# Minibinder variants against a Flavobacterium cytochrome c domain-containing protein

Target, a cytochrome c domain-containing protein from Flavobacterium: MEKLLLILSIFLIFSCKNKENSDSDYLMKIETENKEILLSSIGKTYFEKNCISCHKLNAKGISNLDYSFKNNNLSVPFLSKFITNQDSLIKSKNLEAEKIKEYFGDIYKHNFKFNEEETKSIIYYIKFIKNNQ

Starting minibinder: DEEEELSEEEKEIIIIILKILYKMQKALKKFYKKAKKNGNVGGAKIVIIMAKFIKRMMIRLNKILARRRN

Computed backbone of the complex, before any changes:
């Protein structure tokens, strides 16, 4: 009897916590997704002004980004460093930067002076185009 | 009569709407917390429904902005 009451009490605690966390987690997920959508809308302007001369839009997506579209493992921190200081990634022998260099060759090195929010906006724009083709 | 579907002013207005929608979504989190604290189960459910609607509107508006013109 006493052990059963303890088990039920633990189960009730987990159930209440999981229900509240589930709803709160859902709202937090929506907030995060909506921030990414907003950043994407802002990033379109930066991309068109600074990136489109080399990265033209076409029926398959964005030119010279086919490696990024095929490789879902490129993180936002990696892409941020790649856009603002690609050379540091090459000097540190970063694996993904070396693969990109092997794939495209050593033609251009990204060195844009974007702040963190501007860089994220561009990245979320590119991801939005990839996911909504 | 442009080749573009939207003028630059229309695009700027849509971005402003997206900013307002995001602020409204952030405010819904505060309303959710108050509804839960006050035992207002109906109010909490309405907040979830509204958050879903805001997300859908933001996705639609961003797709309009992202339409190709290059």
């Amino acid at each position: 009897m006493e052990k059963l009451l303890l088990i039920l009490s633990i189960f009730l605690i987990f159930s209440c916590k999981n229900k509240e966390n589930s709803d709160s987690d859902y709202l937090m997920k929506i907030e995060t997704e909506n921030k990414e959508i907003l950043l994407s809308s802002i990033g379109k302007t930066y991309f068109e002004k600074n990136c489109i001369s080399c990265h033209k839009l076409n029926a398959k997506g964005i030119s010279n980004l086919d490696y990024s579209f095929k490789n879902n493992n490129l993180s936002v921190p990696f892409l941020s460093k790649f856009i603002t200081n690609q050379d540091s990634l090459i000097k540190s022998k970063n694996l993904e930067a070396e693969k990109i260099k092997e794939y495209f060759g050593d033609i251009y090195k990204h060195n844009f002076k974007f702040n963190e929010e501007e860089t994220k906006s561009i990245i979320y724009y590119i991801k939005f185009i990839k996911n909504n083709q | 009569d442009e080749e573009e579907e939207l003028s630059e002013e229309e695009k700027e207005i849509i971005i402003i709407i997206l900013k307002i929608l995001y602020k409204m979504q952030k405010a819904l989190k505060k309303f959710y917390k108050k509804a839960k604290k006050n035992g207002n189960v109906g109010g909490a459910k309405i907040v979830i429904i509204m958050a879903k609607f805001i997300k859908r509107m933001m996705i639609r508006l961003n797709k309009i902005l992202a339409r190709r013109r290059n």

All structures and binding effects described here came from computed models of the complex, not from measurements.

## L65→A

Changing the binder's L65→A was predicted to stabilize the complex relative to the starting design. The leucine, late in the second helix, had rested against target S41, whereas alanine only grazed target S41 and K44. Binder I15, on the first helix, now packed against that serine, while binder N62 lost its hydrogen bonds to target S40 and the S41 backbone, along with its contact with target F128.

A smaller side chain may have let the first helix settle closer to the target, although the contacts alone did not clearly explain the gain. This design became the incumbent.

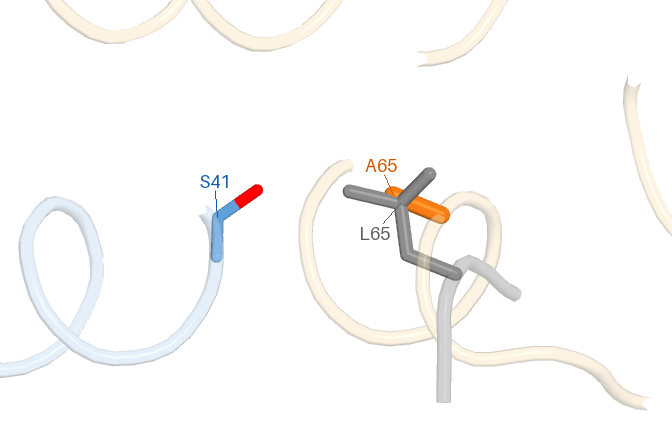
L65→A beside target S41, with the old side chain in gray, the new one in orange and target residues in blue. Throughout, dashed lines are the polar contacts of just the one model drawn; the description keeps to bonds found in a majority of the models.

## K11→V, L18→V and K55→M

Together, K11→V, L18→V and K55→M were expected to reduce affinity sharply. In the first helix, V11 removed a positive charge from beside target K44 but made no lasting contact, and V18 packed against target L38, which the leucine had only brushed. In the second helix, K55 had lain against target I30 and formed a salt bridge with target E33. Methionine touched both, as well as target N34, but could not pair with the charge.

Binder N62 regained contacts around target S40, while binder Y22 and V47 lost their packing on target E31 and L27, respectively. The missing salt bridge and the branched residue at 18 were both plausible causes, but the design did not separate them. The incumbent was kept.

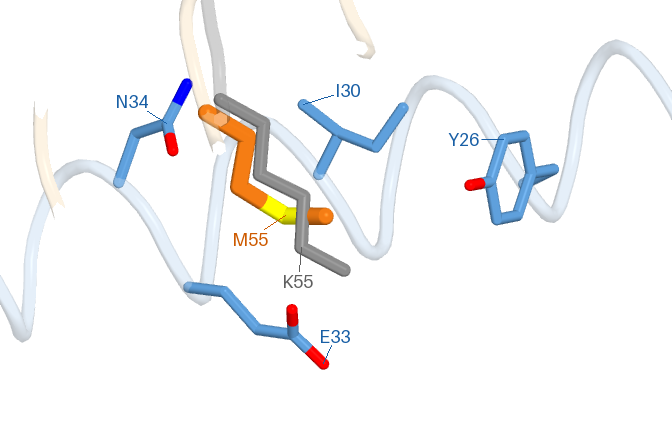
K55→M with target Y26, I30, E33 and N34.

## L18→I

On its own, L18→I was predicted to be harmful. Leucine had made only glancing contact with target L38 and S41, and isoleucine packed more definitely on L38. As in the valine design, binder N62 recovered its hydrogen bond to target S40, and binder Y22 lost contact with target E31.

Isoleucine and valine both branch at the β-carbon, which puts bulk near the backbone and suits a helix less well than leucine does. That shape may have shifted how the first helix lay on the target. The incumbent retained L18.

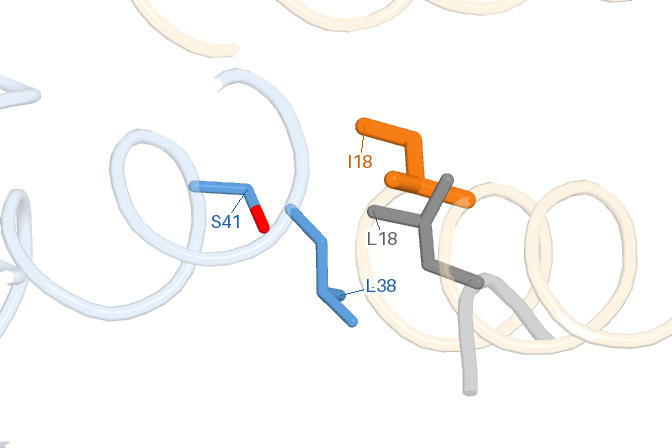
L18→I next to target L38 and S41.

## K29→R, K55→H and A66→M

The combination of K29→R, K55→H and A66→M was expected to enhance affinity. R29, in the first helix, preserved the lysine's salt bridge to target E31 and added packing against it. H55 stayed on target I30 and exchanged the salt bridge with target E33 for hydrogen bonds to target E33 and N34. At the end of the second helix, A66 had touched only target F128, but methionine also reached target S40, K44 and Y125.

Elsewhere, binder E5 gained a salt bridge to target K44, and binder Q25 lost a hydrogen bond to target N34. A flexible, nonpolar methionine seemed well suited to the space beside the aromatic rings, though no change could be credited individually. All three were carried into the new incumbent.

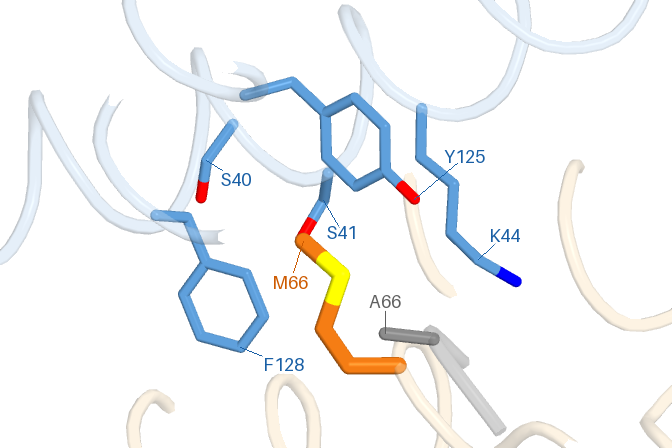
A66→M among target S40, S41, K44, Y125 and F128.

## E2→R, E8→S, K11→F and Y32→N

No clear change in affinity was expected from E2→R, E8→S, K11→F and Y32→N. Binder position 2, in the opening loop, stayed off the target with either residue. S8 removed a negative charge from near target E48. F11 packed against target K44, replacing a lysine that had faced this like charge but also formed a salt bridge with target E48. Further along the first helix, Y32 had covered target D23, S24 and L27, while the smaller asparagine reached only L27.

Relief of repulsion may have offset the lost contacts, or these positions may simply have mattered little. The incumbent stayed.

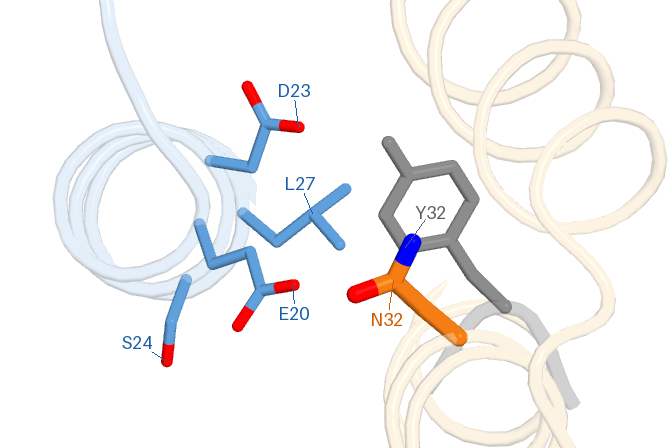
Y32→N with target E20, D23, S24 and L27.

## K19→R, K33→F, I48→Y and N62→H

A design with K19→R, K33→F, I48→Y and N62→H was predicted to stabilize the complex. In the first helix, R19 kept the lysine's packing on target L38 and added a salt bridge to target E117. F33 lay against target S24, where lysine had made no steady contact. In the second helix, Y48 maintained the isoleucine's contacts with target D23 and L27 and extended to target Y26. H62 remained on target I37, reached target F128, and hydrogen-bonded to target S40 where asparagine had bonded to S41.

Binder L18 also came to pack on target I37, and binder Q25 formed hydrogen bonds with target E31 and N34. The larger side chains probably covered more of the target while still serving its polar groups, but their separate contributions were unresolved. This became the incumbent, with all four changes.

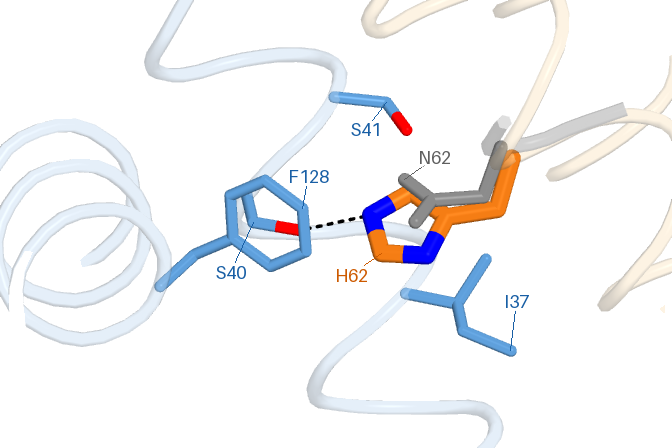
N62→H beside target I37, S40, S41 and F128.

## R29→K

Reversing an earlier change with R29→K was predicted to be harmless, with no clear gain. Both side chains packed on target M28 and formed a salt bridge with target E31, and lysine also lay against the glutamate. Either long, positive residue appeared to fit here. The incumbent kept arginine.

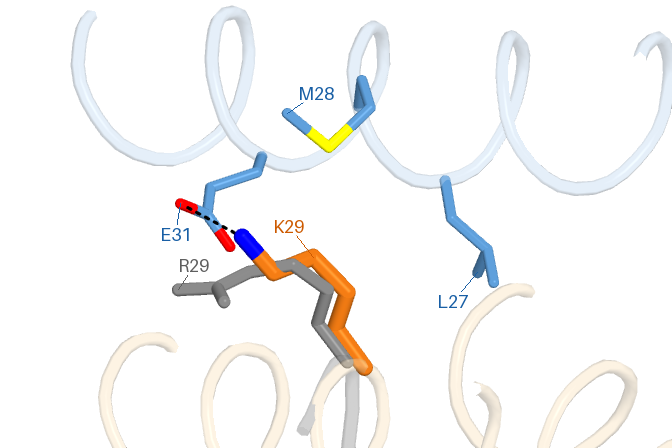
R29→K near target L27, M28 and E31.

## I59→Q

Predicted affinity hardly moved with I59→Q. The isoleucine, in the second helix, had only skimmed target I37, and glutamine made similarly faint contact with target E33 and I37. This position seemed peripheral enough to accept a polar or a nonpolar residue. The change was not adopted.

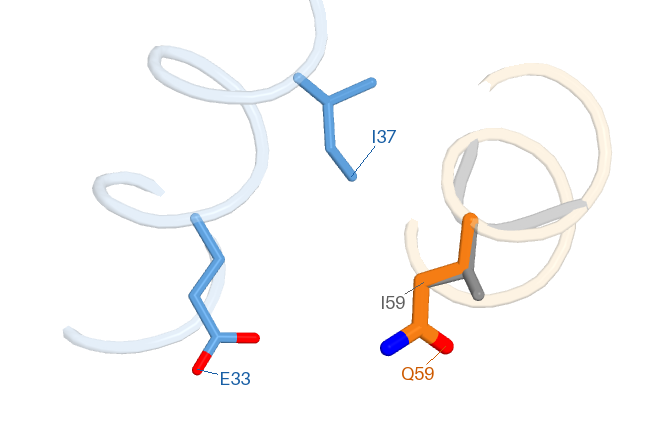
I59→Q alongside target E33 and I37.

## I15→V

Shortening the side chain by I15→V was expected to leave affinity about the same. Valine packed against target S41 and I42, just as isoleucine had. The extra carbon evidently added little to this small patch on the first helix. I15 remained in the incumbent.

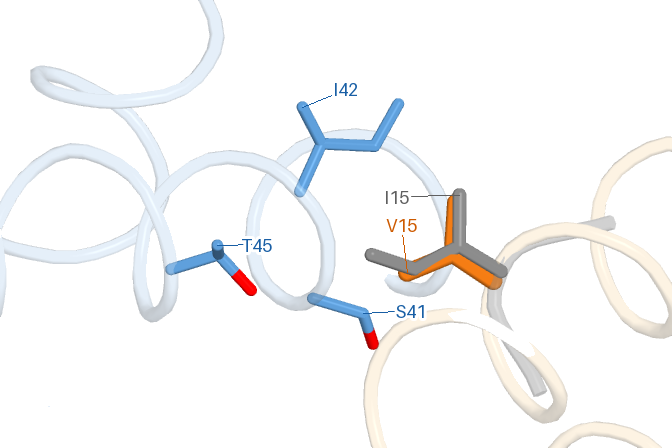
I15→V facing target S41, I42 and T45.

## K11→L, R29→K and R69→P

The changes K11→L, R29→K and R69→P were predicted to be neutral as a group. L11 gave up the salt bridge to target E48, escaped the like charge of target K44, and packed on target K44 and T45. K29 again maintained the salt bridge to target E31. Neither arginine nor proline at 69, in the binder's tail, held a contact, although the backbone of binder A65 gained a hydrogen bond to target K44.

At position 11, nonpolar packing may have been an even trade for mixed electrostatics. The incumbent was unchanged.

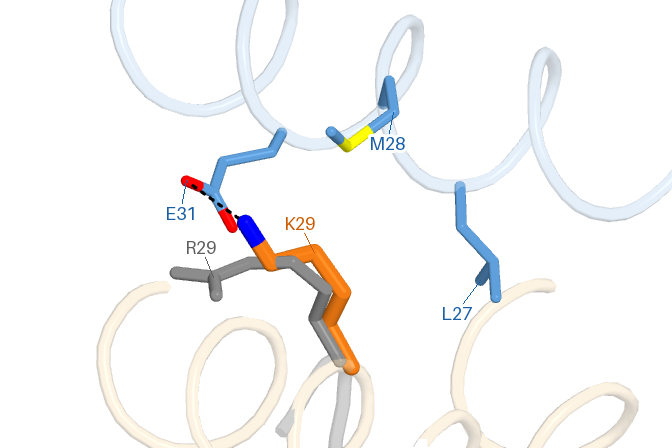
R29→K with target L27, M28 and E31.

## K11→L, V47→A and R69→P

Combining K11→L and R69→P with V47→A was predicted neither to stabilize nor to destabilize the complex. Leucine again lay on target K44 and T45 in place of the lysine's charge interactions. Binder positions 47, in the second helix, and 69 had no steady target contact before or after.

New contacts appeared near the binder's ends: its E8 packed on target K49, its A65 backbone bonded to target K44, and its R68 bonded to the backbone of target N58. These brought no evident net benefit, and the incumbent stood.

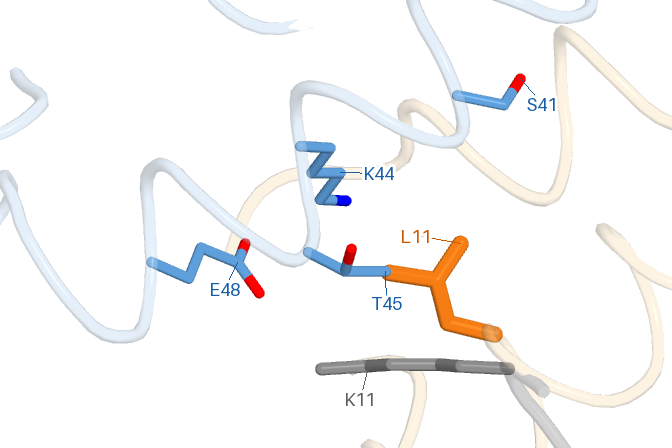
K11→L near target S41, K44, T45 and E48.

## S7→N

The change S7→N was predicted to be harmless. This residue sat in the loop before the binder's first helix, and neither serine nor asparagine engaged the target, so a swap between small polar groups had little to act on. Serine was retained.

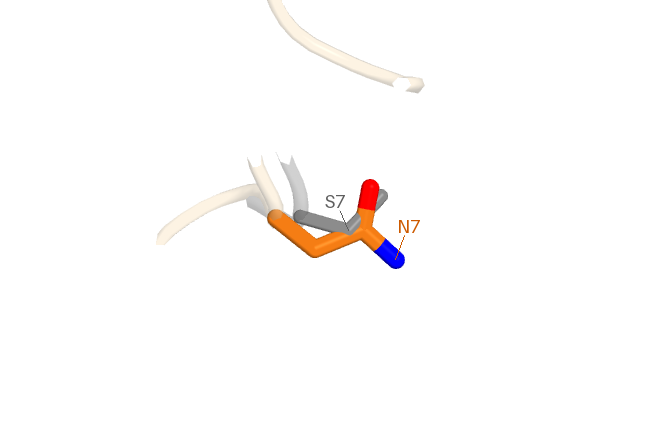
S7→N, with no target residue close enough to be drawn.

## R29→V

With R29→V, expected affinity stayed close to the incumbent's. The arginine's salt bridge to target E31 and its packing on target M28 gave way to slight contact with target L27, M28 and E31. Binder Q25 also lost its hydrogen bond to that glutamate.

The salt bridge therefore appeared dispensable, perhaps because an exposed charge pair gains little over interacting with water. The incumbent was not replaced.

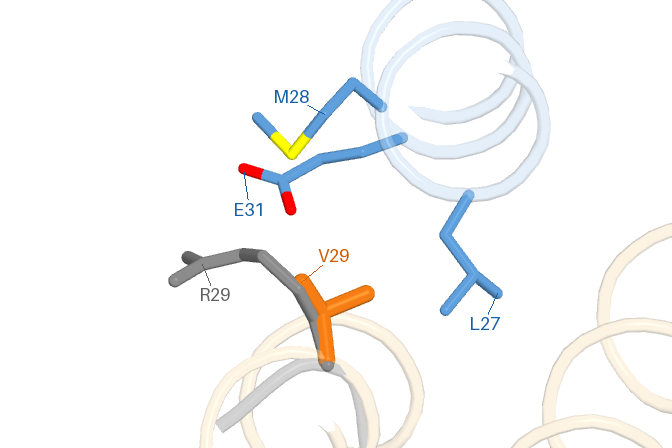
R29→V beside target L27, M28 and E31.

## I15→V, Q25→G, R29→K and Y48→F

Taken together, I15→V, Q25→G, R29→K and Y48→F had no clear effect on predicted stability. V15 touched target I42 but no longer target S41. Glycine removed all of the glutamine's contacts, including the hydrogen bonds to target E31 and N34, while K29 kept its salt bridge. F48 packed on target D23, Y26 and L27 as tyrosine had, and binder Y32 gained a hydrogen bond to target D23.

The result suggested that neither the hydroxyl at 48 nor the glutamine at 25 was essential, though compensation among the changes was possible. None was carried forward.

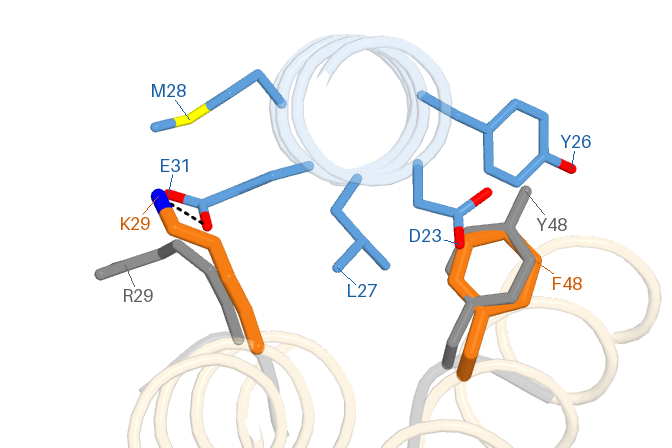
Y48→F and R29→K with target D23, Y26, L27, M28 and E31.

## Q25→M, Y32→M and M66→E

The set Q25→M, Y32→M and M66→E was predicted to destabilize the complex severely. M25 traded hydrogen bonds with target E31 and N34 for packing on target L27, I30 and E31. M32 touched target L27, as the tyrosine had. E66 kept contact with target K44 and F128 but lost the methionine's reach to target S40, S41 and Y125, and it formed no salt bridge with the lysine. Binder L18 also came away from target I37, and binder K11 lost its salt bridge to target E48.

Other designs had tolerated changes at 25 and 32, which made position 66 the likeliest cause, though it was not isolated. A carboxylate would be costly to strip of water beside aromatic rings. The incumbent was kept.

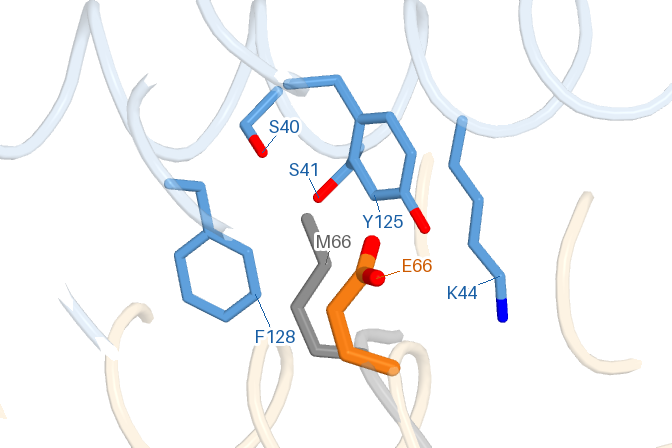
M66→E among target S40, S41, K44, Y125 and F128.

## H62→Q

By itself, H62→Q was expected to make little difference to affinity. Glutamine stayed against target I37 but lacked the histidine's hydrogen bond to target S40 and its contact with target F128. Binder I15 and L18 also lost packing on target S41 and I37, respectively. The contacts did not explain why these losses cost so little. H62 was retained.

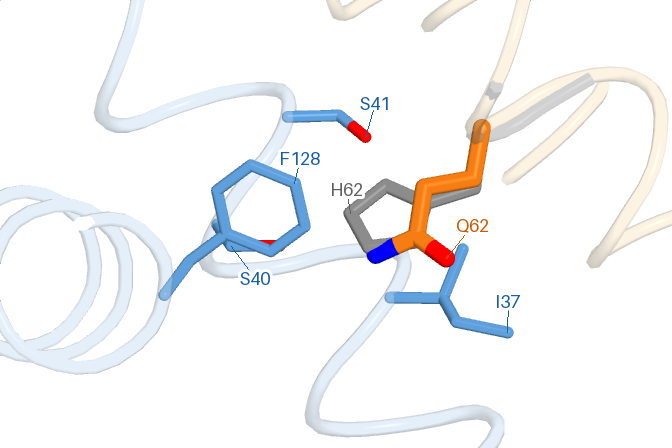
H62→Q next to target I37, S40, S41 and F128.

## K11→R

The conservative change K11→R was predicted to be neither helpful nor harmful. Arginine lost the salt bridge to target E48, but it hydrogen-bonded to target T45 and the backbone of target S41. It also packed on target K44 while remaining a like charge beside it. One set of polar contacts seemed to have replaced another of similar value, and the incumbent stayed.

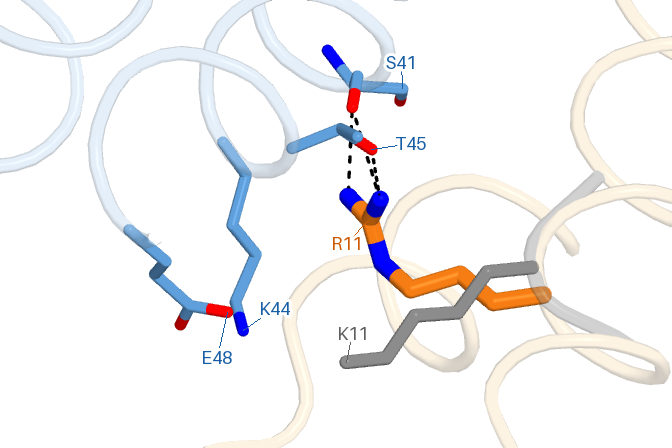
K11→R with target S41, K44, T45 and E48.

## H55→Y

Exchanging rings through H55→Y left the predicted stability essentially unchanged. Tyrosine preserved the packing on target I30 and E33 and the hydrogen bond to E33, losing only the bond to target N34. Lysine, histidine and tyrosine could all make a polar interaction with that glutamate, unlike the methionine tried earlier, which may have been what mattered here. The incumbent kept histidine.

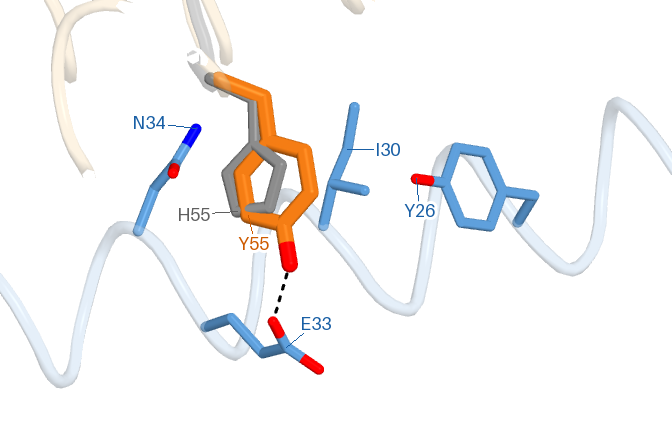
H55→Y beside target Y26, I30, E33 and N34.

## The best design

The best design carried K19→R, K29→R, K33→F, I48→Y, K55→H, N62→H, L65→A and A66→M. It was expected to have much higher affinity than the starting minibinder, and its interface was modelled with confidence.

Final sequence: DEEEELSEEEKEIIIIILRILYKMQKALRKFYFKAKKNGNVGGAKIVYIMAKFIHRMMIRLHKIAMRRRN

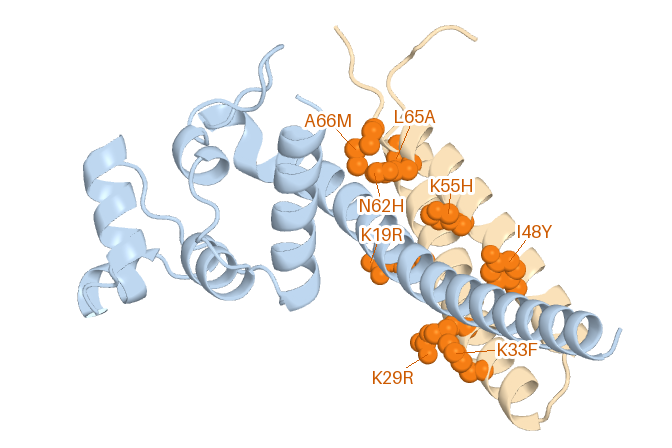
The whole final complex, with the target in pale blue, the binder in pale orange and the side chains that differ from the start as orange spheres.

## What the predictions favored

The predictions favored two binder helices lying along the target's helical stretch from about E20 to K44. In the second helix, they favored a long nonpolar side chain at 66, against target Y125 and F128, with a small alanine beside it at 65. Position 55 appeared to suit a residue that could pack on target I30 while making a polar contact with target E33. Either tyrosine or phenylalanine served at 48, against target Y26 and L27, and either histidine or glutamine at 62, against target I37.

In the first helix, leucine was preferred at 18. The best model also placed R19 between target L38 and E117, and F33 on target S24, although neither was tested alone. Binder Y22 and M58 packed around target N34 but were never varied. Positions 11, 15, 29 and 59 tolerated substitutions, and changes in the terminal loops showed no predicted benefit.

The predictions argued against a β-branched residue at 18 and a return to leucine at 65. Less certainly, because these came in combinations, they argued against an acidic residue at 66 and a purely nonpolar one at 55.